Side-chain variation in a minibinder against L-fuculose phosphate aldolase

The target is L-fuculose phosphate aldolase from the Terrabacteria group: MEYQETRKKVLEIAVKCLEKGLIHGTAGNVSMRVPGEDVIIITPTRIFYDQLTPEQLPAISLHAELLDGEFKPSSEAPMHTAIYRARKNLNGIVHTHSMFATVFSILEKEIPPMMPPSTPYAPVPVAPFELPGSEELGQAAVKALGEDKMVCTLQNHGLLAACPTLDRAFSAAEYIEECAQLAYWTMQAGKMNPITDEAVKILRERMLKGIAV

The starting minibinder has the sequence: NRNVDFSDLSLKQLNILFQARDLFIAAAEEGGDAAVDASFERTARRLAERGLADLIDKLRELHDDFKAQ

Structure prediction before any mutation:
Amino acid sequence: MEYQETRKKVLEIAVKCLEKGLIHGTAGNVSMRVPGEDVIIITPTRIFYDQLTPEQLPAISLHAELLDGEFKPSSEAPMHTAIYRARKNLNGIVHTHSMFATVFSILEKEIPPMMPPSTPYAPVPVAPFELPGSEELGQAAVKALGEDKMVCTLQNHGLLAACPTLDRAFSAAEYIEECAQLAYWTMQAGKMNPITDEAVKILRERMLKGIAV
Amino acid sequence: NRNVDFSDLSLKQLNILFQARDLFIAAAEEGGDAAVDASFERTARRLAERGLADLIDKLRELHDDFKAQ
Repeated sequence: MEYQETRKKVLEIAVKCLEKGLIHGTAGNVSMRVPGEDVIIITPTRIFYDQLTPEQLPAISLHAELLDGEFKPSSEAPMHTAIYRARKNLNGIVHTHSMFATVFSILEKEIPPMMPPSTPYAPVPVAPFELPGSEELGQAAVKALGEDKMVCTLQNHGLLAACPTLDRAFSAAEYIEECAQLAYWTMQAGKMNPITDEAVKILRERMLKGIAV
Repeated sequence: NRNVDFSDLSLKQLNILFQARDLFIAAAEEGGDAAVDASFERTARRLAERGLADLIDKLRELHDDFKAQ
């Protein structure tokens, strides 16, 4: 089986997304760039992730063309490949329909940095609405991420995390969903007080030096 | 090293360096110091191509600090 190691990693992360409640049923999708190649391993459409085997994860080109495997790629493959073409330093993508990130996408509000683990990713921008499955959705996400962001929400749709590694993209998706939930509930309970820009800079400096936050 | 000063950088610049550090970690796992050096060179080239050459000195400091750990 070609790309066996990458297929196993994508499956591992897809199952973790399901276990953590970030993905429900067959919604959401996960992909990873094969190291050193212009090949993407992505979750297939309409298969429950806890029933997948590595060979059921298709390999696609950077233009979402099927290269290997019998199963149809996620209908969101064009969004993933648009990001991989635009951001060569990002090698893993997690896309979820998780509740609280989606709330912020509907509100058209950035998710602010509510807790230290969110500070590498927040504030999280909103990509404007585009039809799921379209190249235009991918380009909207590319624009929202710019040159420096790793997470955005997709208006009326969900969350997208695109990071240097797939493990990092999973962590980002999990932390930002929690961060969005904190932001939502504090907004209902009273005045929201995000971590200040000054403190975010200090926390990022500590993270760059390998100091846990 | 522990005395690297990032305090004059914007949040955008810190984000870019954060991503670079994650790439060093991945490279170290795949091929040790040689792969980390190659990762530095690729990132430095990319920064220059995008008009961000002013970050290359800080990237080098980050690279040296990462390898010293």

All structures and effects on binding described here are computed predictions, not measurements.

The first round pairs L17A with L62Y, and the variant underperforms the starting design in silico. The shortened side chain at binder position 17 still rests against target Leu208, and the new Tyr62 hydrogen-bonds to that residue's backbone. Binder Lys12 and Arg50 gain polar contacts with target Glu147, but binder Arg21 approaches the like-charged target Arg168. Repulsion or thinner coverage of Leu208 may outweigh the gains, though neither mutation can be blamed individually.

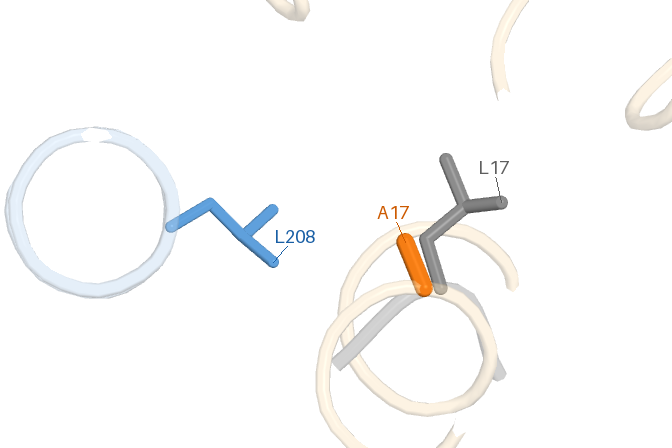
L17A is shown beside target Leu208, with the old side chain in gray, the new one in orange and the target in blue. Here and below, any dashes link polar atoms that lie close in one sampled model; only those that persist from model to model count as bonds in the text.

In the second round, N15Q and D22N sharply reduce predicted binding. In the parent sequence, these first-helix residues make polar contacts: Asn15 hydrogen-bonds to target Arg204, and Asp22 forms a salt bridge with target Arg168. The variant cannot be placed reliably, so disruption of these pairs is only an inference.

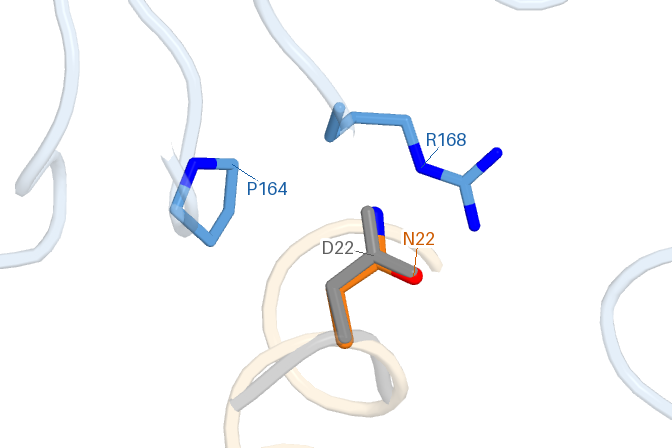
D22N is overlaid on the parent's pose, near target Pro164 and Arg168.

The third round tests N15Y, which is predicted to be very harmful. Again no dependable binding arrangement emerges. The aromatic ring may be too large for the space that asparagine occupies by target Asp148 and Arg204.

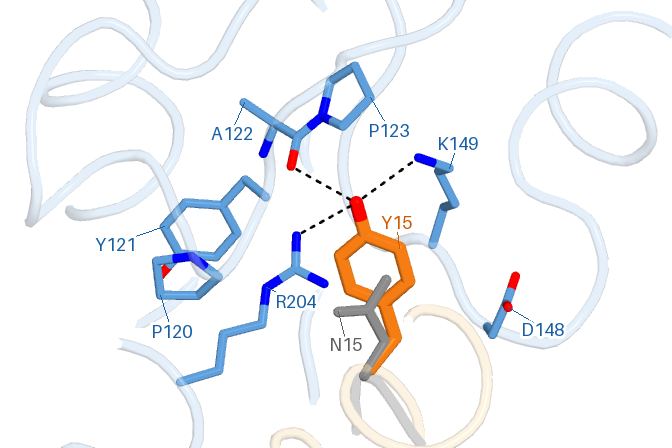
N15Y appears among target residues including Pro120, Asp148 and Arg204.

D22H, in the fourth round, is expected to reduce affinity greatly. Histidine still lies against target Pro164 and Arg168, but the salt bridge disappears, as does the hydrogen bond from binder Asn15 to target Arg204. Filling this site apparently cannot substitute for a negative charge.

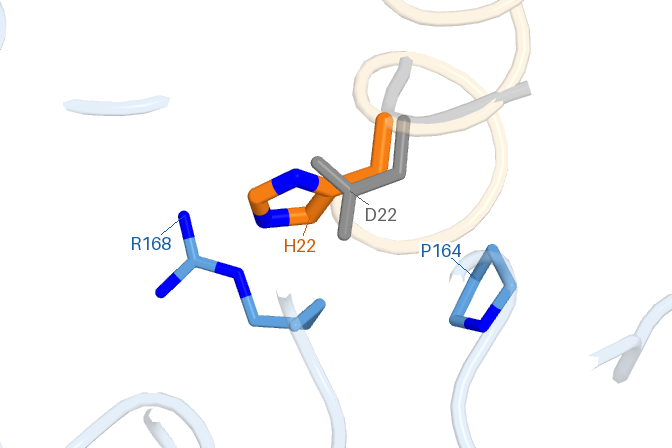
D22H is drawn with target Pro164 and Arg168.

The fifth round introduces L52F, and predicted binding is improved. Leu52, in the binder's third helix, only grazes target Glu147, whereas phenylalanine packs against it, probably because the larger ring spans the gap. L52F joins the parent sequence.

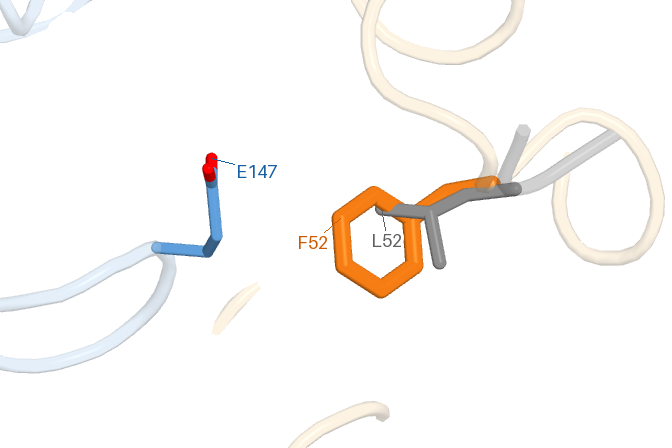
L52F is shown next to target Glu147.

With L23V, the sixth-round variant underperforms this new parent in silico. Leu23 in the binder's first helix rests on target Asn89 and Pro164, which the shorter valine scarcely reaches. A backbone hydrogen bond from binder Ser7 to target Lys201 is also lost, and binder Arg50 nears the like-charged target Arg87. Extra packing by binder Leu14 and Phe18 seems insufficient to compensate.

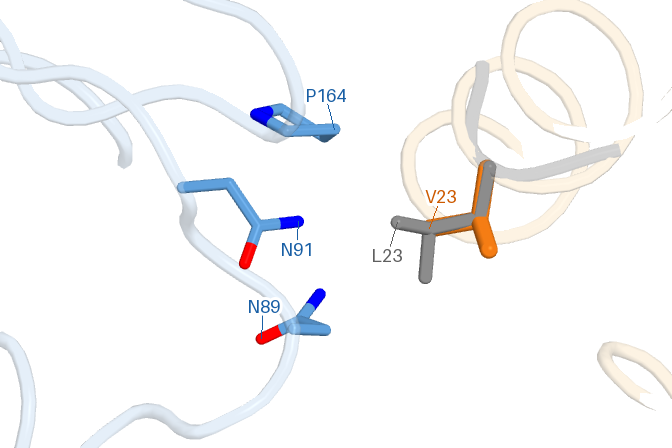
L23V appears with target Asn89, Asn91 and Pro164.

The seventh round combines F6Y and R42F, which together are expected to enhance affinity. Tyr6, in the binder's opening loop, retains the contacts with target Glu205, Leu208 and Lys209. In the second helix, Phe42 lies against target Lys88 and Asn89, where arginine had no lasting contact, and binder Phe18 now reaches target Arg204. The added packing is a plausible cause, but the credit belongs to the pair, and both are carried forward.

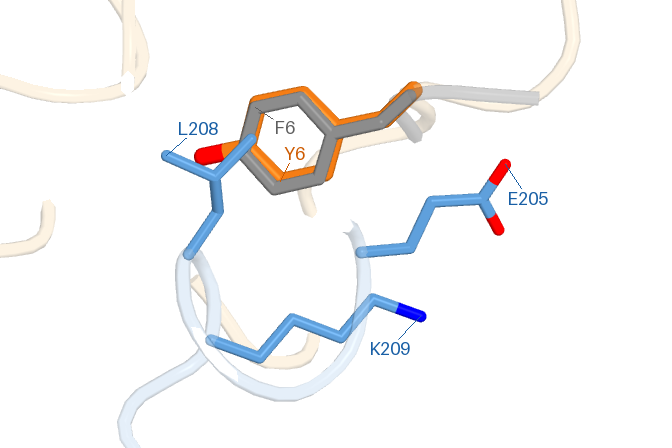
F6Y is drawn beside target Glu205, Leu208 and Lys209.

K12S leaves predicted binding essentially unchanged in the eighth round. Serine keeps this first-helix position against target Asp148 and adds a hydrogen bond to it, suggesting that a long, positive side chain is dispensable here. The parent sequence retains Lys12.

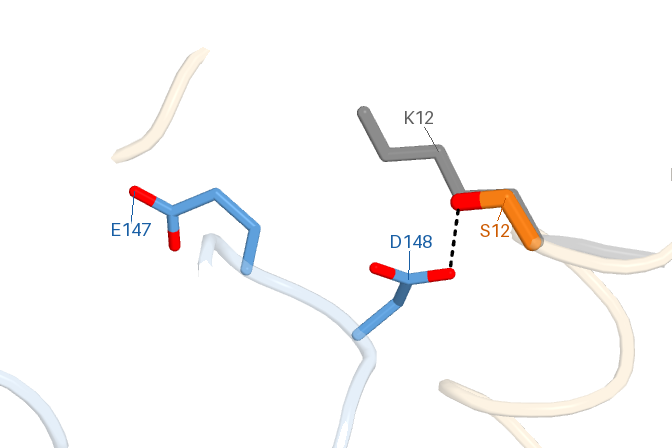
K12S is shown with target Glu147 and Asp148.

In the ninth round, N15Q alone underperforms by a wide margin in silico. The parent's Asn15 hydrogen-bonds to target Asp148 and Arg204, whereas glutamine bonds to the backbone of target Pro120. Along the same helix, binder Ile16, Phe18 and Arg21 also lose interactions. One extra methylene group appears enough to upset a closely fitted polar site.

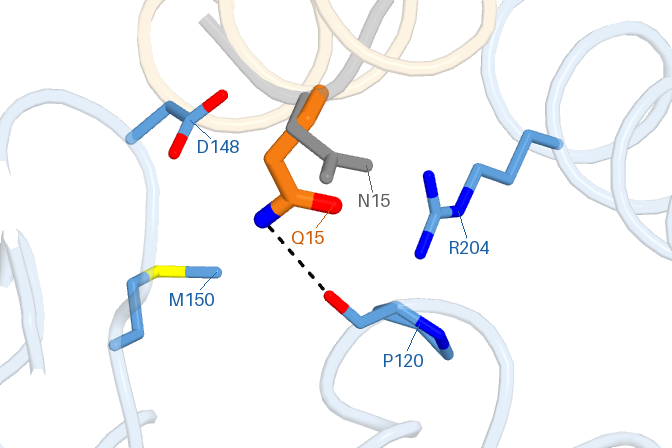
N15Q appears among target Pro120, Asp148, Met150 and Arg204.

The tenth round's R50K is predicted to be harmless, without improving on the parent. Lysine preserves the salt bridge from the binder's second helix to target Glu147, as its charge would suggest. An added hydrogen bond to the backbone of target Ala86 brings no evident benefit, and the mutation is not kept.

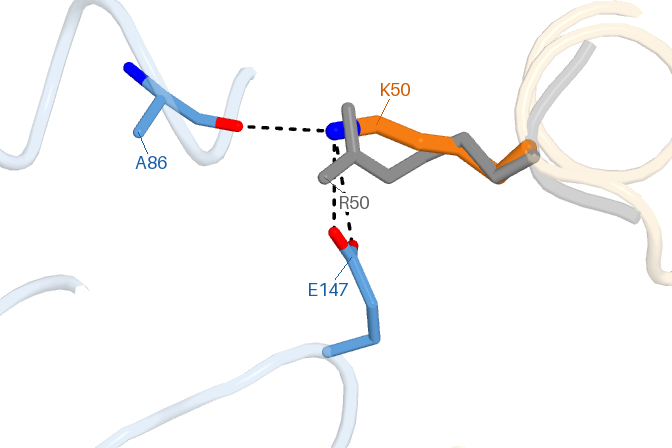
R50K is drawn with target Ala86 and Glu147.

Predicted binding stays about level with Q69D in the eleventh round. The binder's terminal glutamine only brushes target Lys209, and aspartate makes no persistent contact, so the position is probably too peripheral to matter. Gln69 stays.

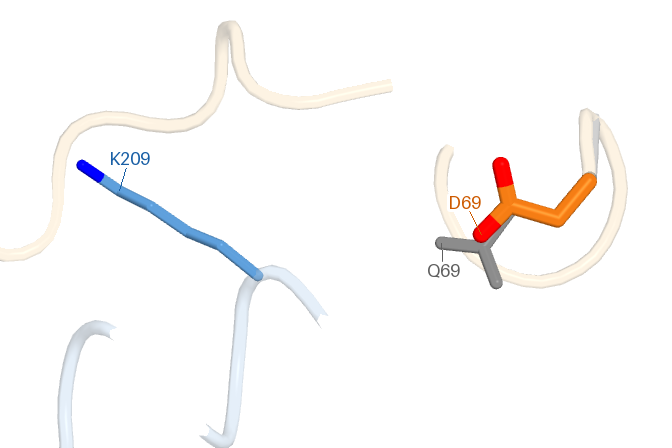
Q69D is shown with target Lys209.

The twelfth round joins L14Q to F18I, and the variant roughly matches the parent in silico. In the binder's first helix, Gln14 hydrogen-bonds to the backbone of target Lys201 but loses leucine's contact with target Glu205, from which binder Tyr6 also withdraws. Ile18 gives up target Pro120, Met150 and Arg168 and gains Leu208. The pair is not adopted.

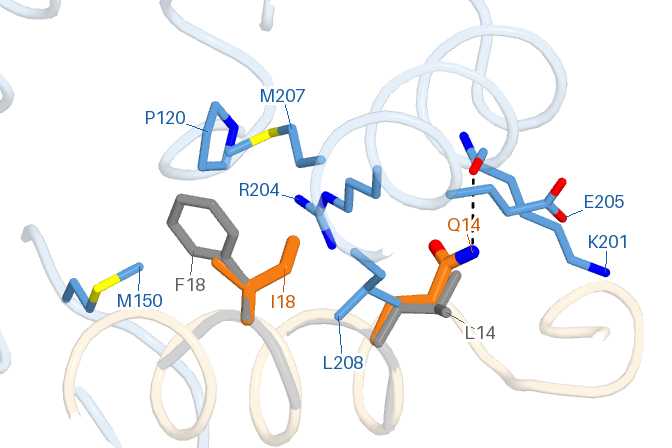
L14Q and F18I appear with target residues including Lys201, Arg204, Met207 and Leu208.

F18I on its own, in the thirteenth round, outperforms the parent sequence in silico and is kept. Isoleucine covers a narrower patch than phenylalanine, comprising target Arg204, Met207 and Leu208. Binder Leu11 gains packing and a backbone hydrogen bond with Arg204, while binder Asn15 trades some contact with target Asp148 for a bond to the target's Pro120 backbone. The compact side chain may let the helix seat better. By comparison, L14Q appears to have cancelled this benefit in the preceding round.

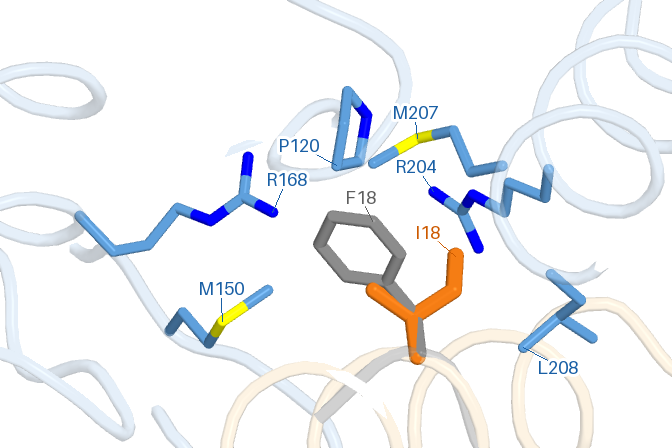
F18I is drawn among target Pro120, Met150, Arg168, Arg204, Met207 and Leu208.

The fourteenth round applies L11D and F42R, with little expected effect on affinity. Binder Asp11 exchanges leucine's packing on target Asp197, Val200, Lys201 and Arg204 for a salt bridge with Arg204, which in turn separates from binder Asn15. Restoring binder Arg42 removes that position's contacts with target Lys88 and Asn89. The new charge pair may offset these losses, and the parent stays as it is.

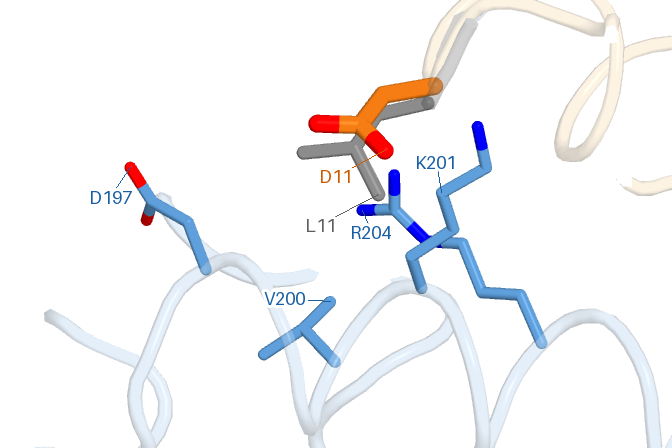
L11D is shown beside target Asp197, Val200, Lys201 and Arg204.

L9H and R46V, in the fifteenth round, are together predicted to be harmful and are set aside. Binder loop position 9 hardly meets target Lys201 with either side chain. Valine in the second helix removes a positive charge near target Lys88, which now pairs with binder Glu49, but it forfeits arginine's packing on that lysine. Binder Phe42 also leaves target Asn89. Lost packing may outweigh the better charge balance, although the mutations' effects cannot be separated.

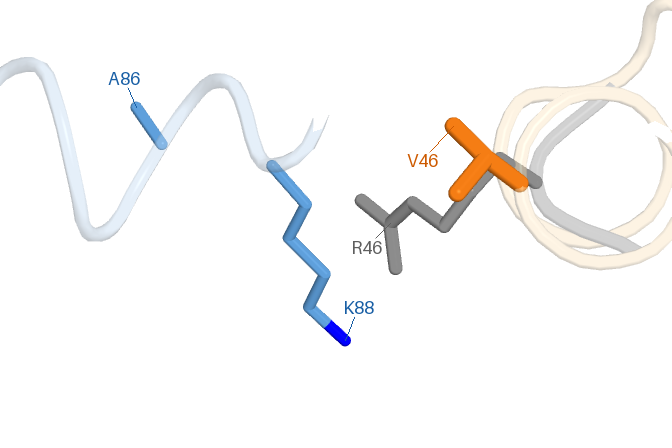
R46V appears with target Ala86 and Lys88.

In the sixteenth round, R50N leaves predicted binding about the same and is not retained. Asparagine barely reaches target Glu147, so the salt bridge formed by binder Arg50 seems to contribute little.

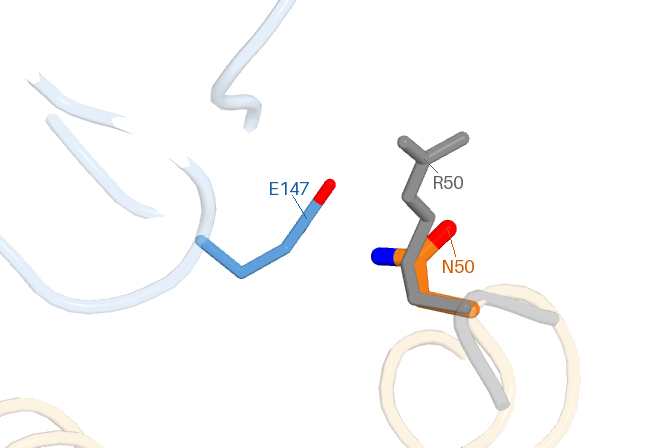
R50N is drawn with target Glu147.

The best design overall is that of the thirteenth round, which carries F6Y, F18I, R42F and L52F and far outperforms the starting design in silico, with a confidently modelled interface: NRNVDYSDLSLKQLNILIQARDLFIAAAEEGGDAAVDASFEFTARRLAERGFADLIDKLRELHDDFKAQ

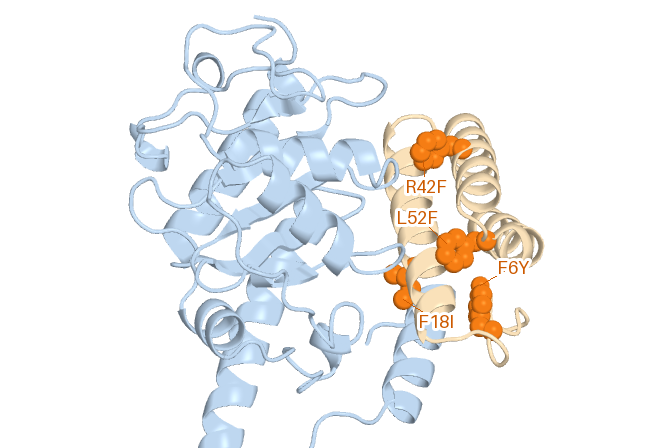
The whole complex is shown with the target in pale blue, the binder in pale orange and the side chains that differ from the start as orange spheres.

Against this target, the predictions favor a binder whose first helix carries closely fitted polar groups. Position 15 calls for asparagine beside target Pro120, Asp148 and Arg204, and position 22 for a negative charge facing target Arg168. Binder Gln19 hydrogen-bonds to target Arg87, Asn89 and the Asp148 backbone, although its importance is untested.

Around these groups, the predictions favor hydrophobic side chains of suitable size: leucine at 14 along target Lys201, Arg204 and Glu205, isoleucine at 18 against target Met207 and Leu208, and leucine at 23 on target Asn89 and Pro164. Aromatic residues suit the margins, with binder Phe52 on target Glu147 and binder Tyr6 and Phe42 supported as a pair. Binder positions 12, 50 and 69 tolerate the substitutions tried. The changes to avoid are enlarging Asn15, removing the charge of Asp22 and shortening Leu23, along with the pairs L17A with L62Y and L9H with R46V. An extra hydrogen bond or salt bridge does not in itself ensure better predicted binding.